# Substitutions in a minibinder against a Chloroflexus response regulator

The target is a response regulator receiver from Chloroflexus. Its site is largely helical, with a hydrophobic patch bordered by charged side chains.

Target sequence: MGATIRVLIADDILPFVKGLKEMLAELPTIDLIGEAFTSTEAVTKAISLRPDVIMIDLHWKEERTGGLSMRQHYERGLEAIRRIKQQAPEVAVLAMTAHAELVEQARRHGADVAVMKEQLNDFDQLEQLLHHAIETVRSPQIRRDAFEQLSVREQQILELMAKGLTDQEISTRLAWGIGVIKRDVQAIFEKLRVRSRAHAVARGYDLGLLQKDSSFDSNES

The binder is a 93-residue minibinder that meets this site mainly through its second helix.

Starting sequence: MLRLVLRLTNREFRRAVRDRRARARLLFILYYVLERYQYTSPELVRALNLGIRAGEAAERGDYRRAHYYWRRYRRAFRRWLRDNPGNKDLRAD

Predicted starting complex, target first:
């Protein structure tokens, strides 16, 4: 049995936590080590238990309400993320939300992965997201110490893989023989320590080898 | 959207007797939808809680109560959809 991933769940909806625990129990690589039911407890336990990943909800009802907007409820989750990353940066933060518009805000506040909760209802995707969160935390340190730099040719190939091109399409686009492309793809897999094209592309984004088409930050005030 | 939820939860409930993963997915879906819509309709919340009770009974192995609550969940959810037809297509006939 390989090493397990130590997971902390932070969400104040007890039956949802139970449902998520049932899903995690079906994943043999996962060790659920605790739960938190307030945003303050989430921060405290992330720091004290040092999980590999905290799965944290953005909506927290612990504060007394008095005509609160939906924004005020989510600000607690965003602040908890920021505090966790400040005080325990090695803990991967997987933010979960029922509202698509908050995914980018969670990322801006430091979440290593931010998803809609509905994406957690598939066992393979749940496991992949947990691994991805951990790899995201480790990317900058691992990139300097553990991963060989891609050649210019390998970088070009990775970028085309990210666009969905097959080896043959890459061969045609770059005017290089298919045998060269296949060897370069294998070298990319070895250097990035991955076993699939999808994983190579995901790690490429994590290591900063792939960039979104636009780096525009939308400042909405 | 919410019509899809009823179809997905029915699929998982049919599997839930024999499949622990289907039980987990069922409860997860119901609580996701509850969290998303909890401030919009007390009738929908009531229906979702019946579905949750069914899933919990299935988890305990109490399949008689699971089916009892599941039938009530389906009836209440369908009634809510009928009474809250955000789309005129749902009331075309």

Every structure and every judgement about binding here comes from computation, not from experiment. Each candidate is made from, and compared with, the parent sequence, meaning the best design so far.

## The face of helix 2

Q: What does R36->Y do, near the end of the binder's helix 2?

A: Predicted affinity falls. The arginine only grazes target A98, and the tyrosine variant cannot be placed reliably. So slight an original contact does not explain the loss.

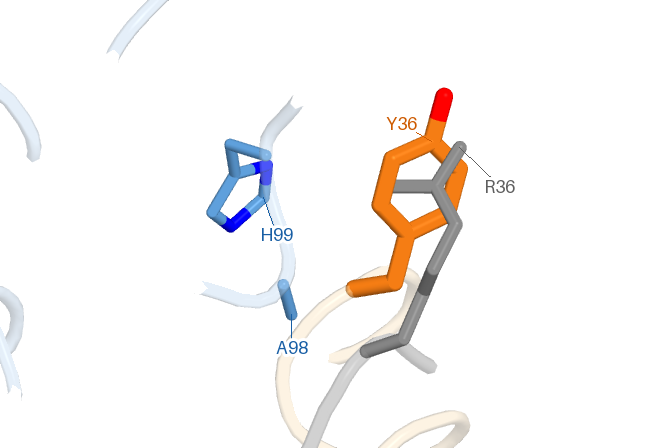
R36->Y beside target A98 and H99, with the old side chain in gray, the new one in orange and target residues in blue. Each close-up shows one of several predicted models, with close polar atoms joined by dashes; the text goes by what most predictions agree on, which may be fewer bonds.

Q: How does R21->Y fare, toward the other end of that helix?

A: It is predicted to bind worse. Binder R21 rests against target E26 and F123, while the variant has no dependable pose. Arginine may suit this mixed surface by pairing a positive tip with a flexible hydrocarbon stem.

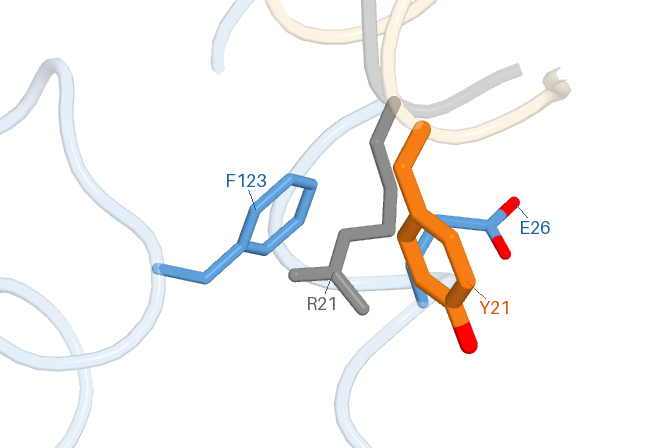
R21->Y with target E26 and F123.

Q: What follows from F28->W, in the middle of the helix?

A: The result is a predicted loss. Phenylalanine nestles among target F16, L20, M23, K117, L120 and N121. Tryptophan's placement is uncertain, but its larger ring may not fit this hollow.

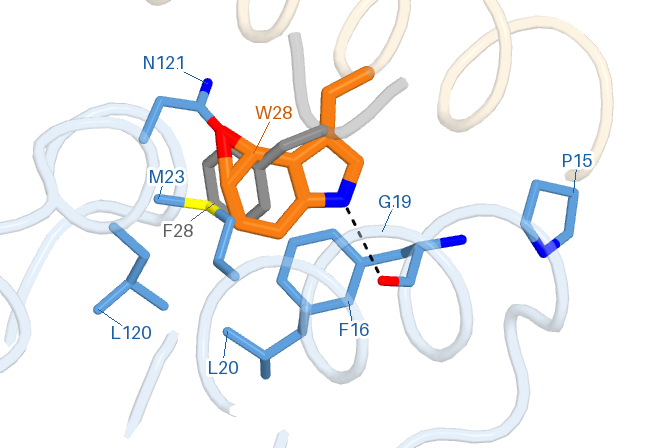
F28->W among target P15, F16, G19, L20, M23, L120 and N121.

Q: And Y31->W, one turn further along?

A: This candidate scores below the parent sequence. Tyrosine covers target I13, P15 and F16, and no trustworthy arrangement emerges with tryptophan. Ring shape may matter more here than added hydrophobic surface.

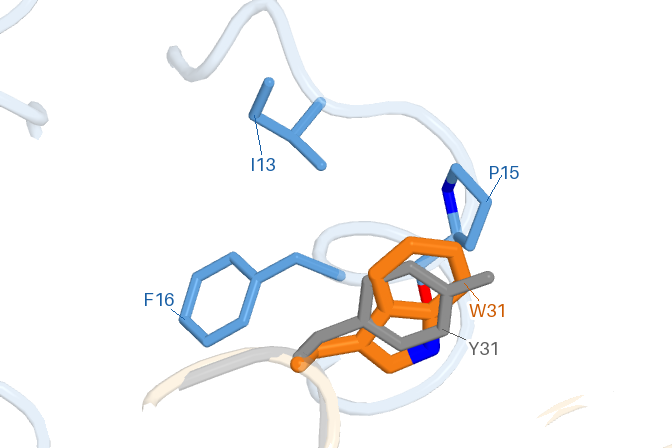
Y31->W, laid onto the parent's pose, with target I13, P15 and F16.

Q: What happens with R20->L + Y32->K, both on helix 2?

A: The pair is predicted to be damaging. It removes the arginine that forms a salt bridge with target E26 and the ring that lies against target A98, K117 and E118. The new contacts are unresolved, and this candidate cannot separate the two effects.

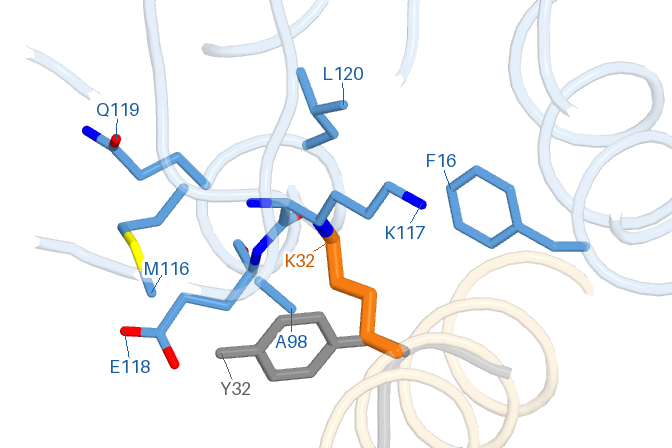
Y32->K, overlaid on the parent's pose, with target F16, A98, M116, K117, E118, Q119 and L120.

Q: How does R21->H compare?

A: Predicted affinity falls. The model cannot say whether histidine keeps arginine's contacts with target E26 and F123. Both rings tried here lose ground, which suggests that reach or positive charge matters.

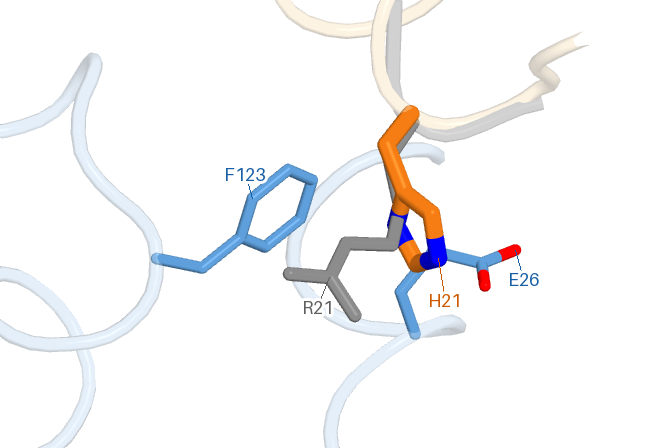
R21->H, superimposed on the parent's pose, with target E26 and F123.

Q: What comes of A24->G + Y32->F?

A: Together they are predicted to bind worse. Binder A24 sits against target E22 and M23, and binder Y32 against target A98, K117 and E118; the variant has no reliable pose. Glycine removes a methyl group and can loosen a helix, while phenylalanine drops a hydroxyl, but neither change is isolated here.

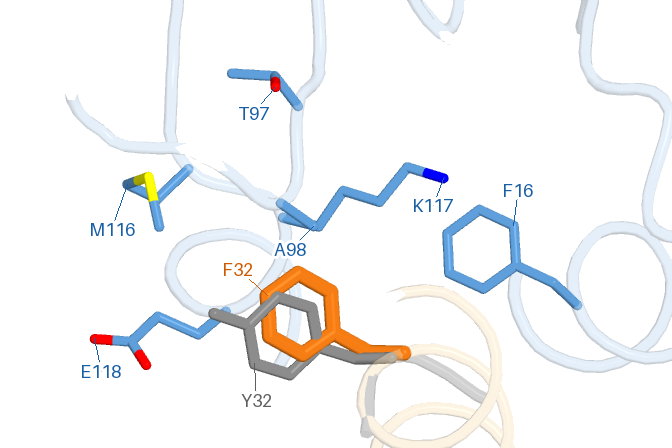
Y32->F, laid onto the parent's pose, with target F16, T97, A98, M116, K117 and E118.

## The rim at target E26

Q: What is the effect of R20->H?

A: It is predicted to be tolerated, and the starting design remains the parent sequence. Histidine leans on target E26 in place of the salt bridge, so that charge pair appears dispensable.

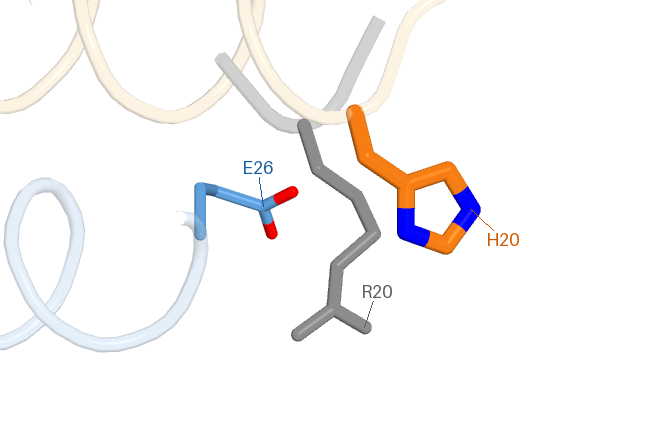
R20->H next to target E26.

Q: And R20->Y, at the same position?

A: Predicted affinity rises, and this becomes the parent sequence. Tyrosine gives up the salt bridge and only brushes target E26, which does not explain the gain. Shifts elsewhere may contribute: binder L4 meets target E118, binder Y32 reaches target F16, and binder R25 gains a hydrogen bond to target N121 while leaving target F123.

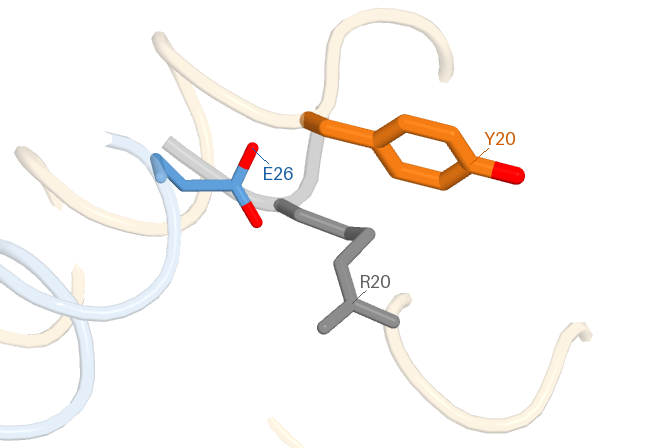
R20->Y next to target E26.

## Around target F16 and K117

Q: What does Y32->N do on the binder's helix 2?

A: It brings a large predicted loss. Tyrosine lies across target F16, K117 and E118, whereas the asparagine variant cannot be positioned with confidence. A short polar amide probably cannot replace the ring's broad surface.

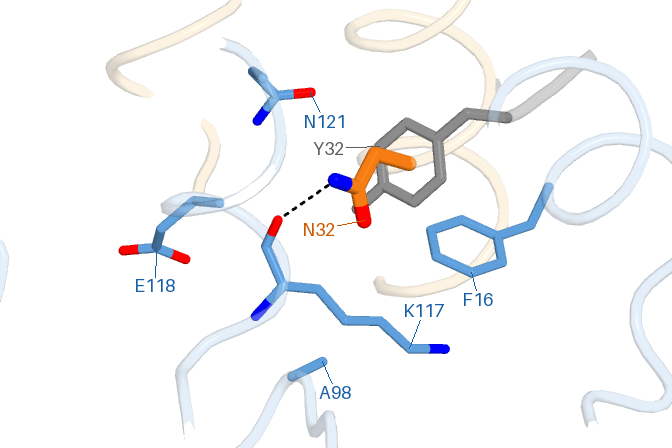
Y32->N with target F16, A98, K117, E118 and N121.

Q: How does E35->G fare, a turn further on?

A: It scores far above the parent sequence and is carried forward. Glutamate touches target I13 and F16 and forms a salt bridge with target K117, but also sits near the negative target D11. Glycine merely skims target I13 and P15. Meanwhile binder L27 meets target E22, and binder R25 loses its hydrogen bond to target N121. Relief of repulsion or crowding plausibly outweighs the lost salt bridge.

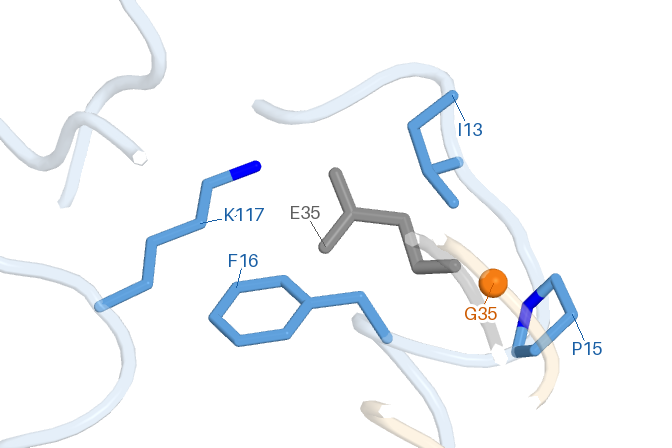
E35->G with target I13, P15, F16 and K117.

Q: What follows from F28->D + L34->R?

A: Predicted affinity falls sharply. Binder F28 contacts target F16, G19, L20, M23, L120 and N121, and binder L34 rests on target P15; their replacements have no dependable placement. Burying charges against a largely nonpolar surface is probably costly, though each substitution's share is unknown.

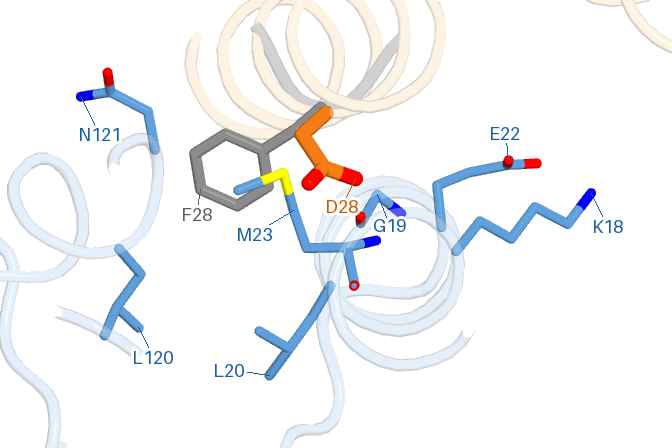
F28->D, overlaid on the parent's pose, with target K18, G19, L20, E22, M23, L120 and N121.

Q: What does Y32->K do by itself?

A: It is predicted to bind worse. Lysine keeps the contact with target F16 but trades the ring's packing against K117 and E118 for hydrogen bonds to target N121 and the backbone of K117 and L120. Binder R25 and F28 stop packing against target N121, although R25 now bonds to its backbone. The added hydrogen bonds apparently do not repay the lost packing.

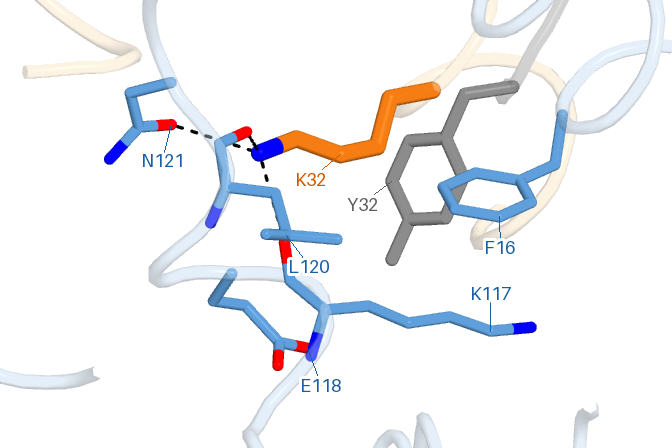
Y32->K with target F16, K117, E118, L120 and N121.

## The site's acidic borders and the flanking helices

Q: What happens with Y20->R + E59->R, on helices 2 and 3?

A: The pair is predicted to be advantageous, and both substitutions enter the parent sequence. Binder R20 regains its salt bridge with target E26, where tyrosine hardly made contact. At binder position 59, a like charge near target E22 gives way to a salt bridge. That reversal is a plausible source of the gain, but it is not tested alone.

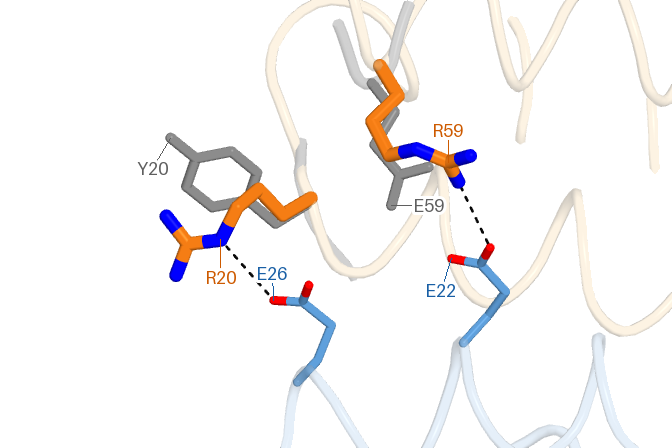
Y20->R + E59->R with target E22 and E26.

Q: What about L4->Q, on the binder's helix 1?

A: Predicted affinity holds about level, and the parent sequence stays. In this background neither leucine nor glutamine keeps a consistent contact with the target, which fits the neutral result.

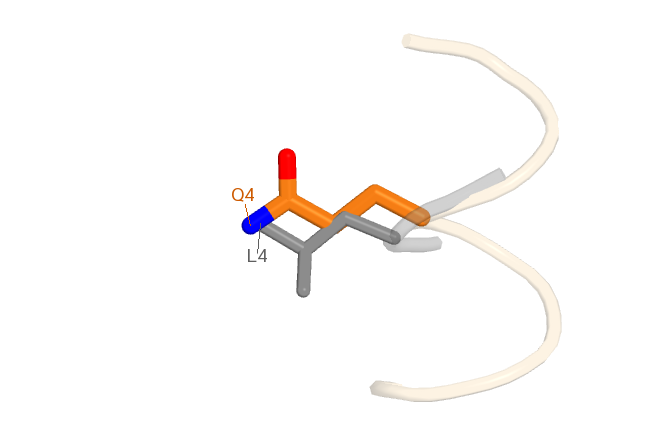
L4->Q, with no target residue near enough to be drawn.

Q: How does Y32->F fare on its own?

A: It is predicted to be tolerated, but is not adopted. Phenylalanine keeps the packing against target F16, K117 and E118 and loses the hydrogen bond to E118. The ring therefore seems to matter more than the hydroxyl.

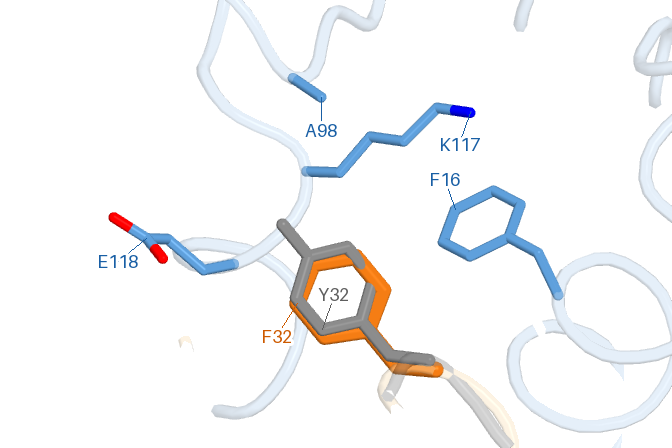
Y32->F with target F16, A98, K117 and E118.

Q: What is the effect of R20->S?

A: It scores about the same as the parent sequence, which is retained. Serine replaces the salt bridge to target E26 with a hydrogen bond. Binder L4 and R21 pick up packing against target E118 and E26 respectively, while binder R25 leaves target M23 and F123. These changes may offset one another.

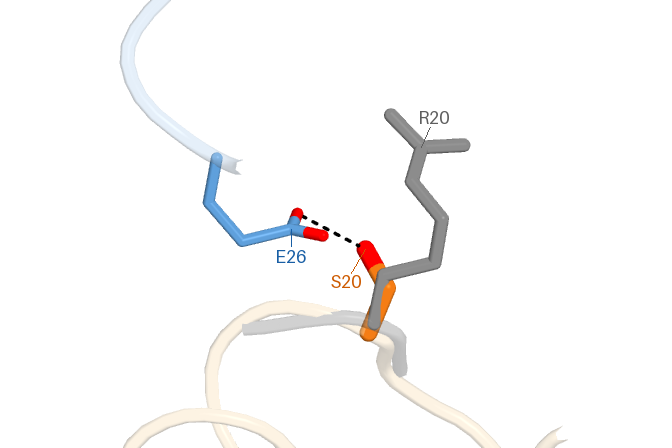
R20->S next to target E26.

## The interface as a whole

The best design overall carries E35->G + E59->R, with position 20 back at its original arginine. It is predicted to bind far better than the start, and its interface is modelled with confidence.

Final sequence: MLRLVLRLTNREFRRAVRDRRARARLLFILYYVLGRYQYTSPELVRALNLGIRAGEAARRGDYRRAHYYWRRYRRAFRRWLRDNPGNKDLRAD

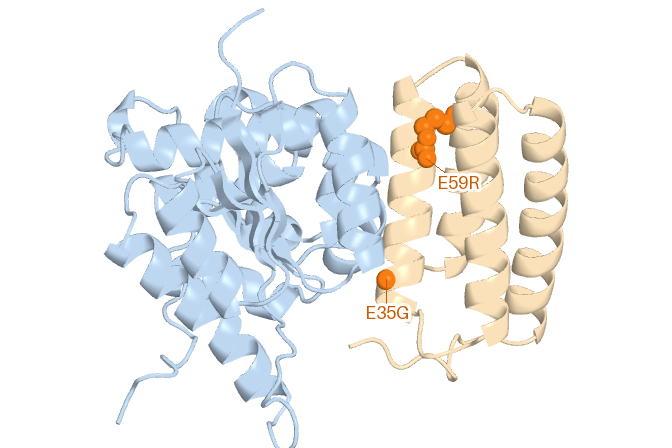
The whole final complex, with the target in pale blue, the binder in pale orange and side chains that differ from the start as orange spheres.

The predictions favor a helix that presents aromatic rings of the appropriate size. Binder F28 occupies the hydrophobic patch around target F16, L20, M23 and L120, and binder Y31 lies over target P15, K18 and G19. Position 32 accepts tyrosine or phenylalanine against target F16, K117 and E118. Binder A24, R25, L27 and L34 add packing around these rings.

At the edges, the predictions favor glycine over glutamate at binder position 35 and arginine over the rings tried at 21 and 36. Arginine at 59, facing target E22, is also favored, though only as part of a pair. Position 20 is permissive, accepting arginine, histidine, tyrosine or serine in the backgrounds tried.

They argue against tryptophan at binder position 28 or 31, asparagine or lysine at 32, and charges placed together at 28 and 34. More broadly, they suggest keeping acidic side chains away from target D11 and E22, even when such a side chain forms a salt bridge of its own.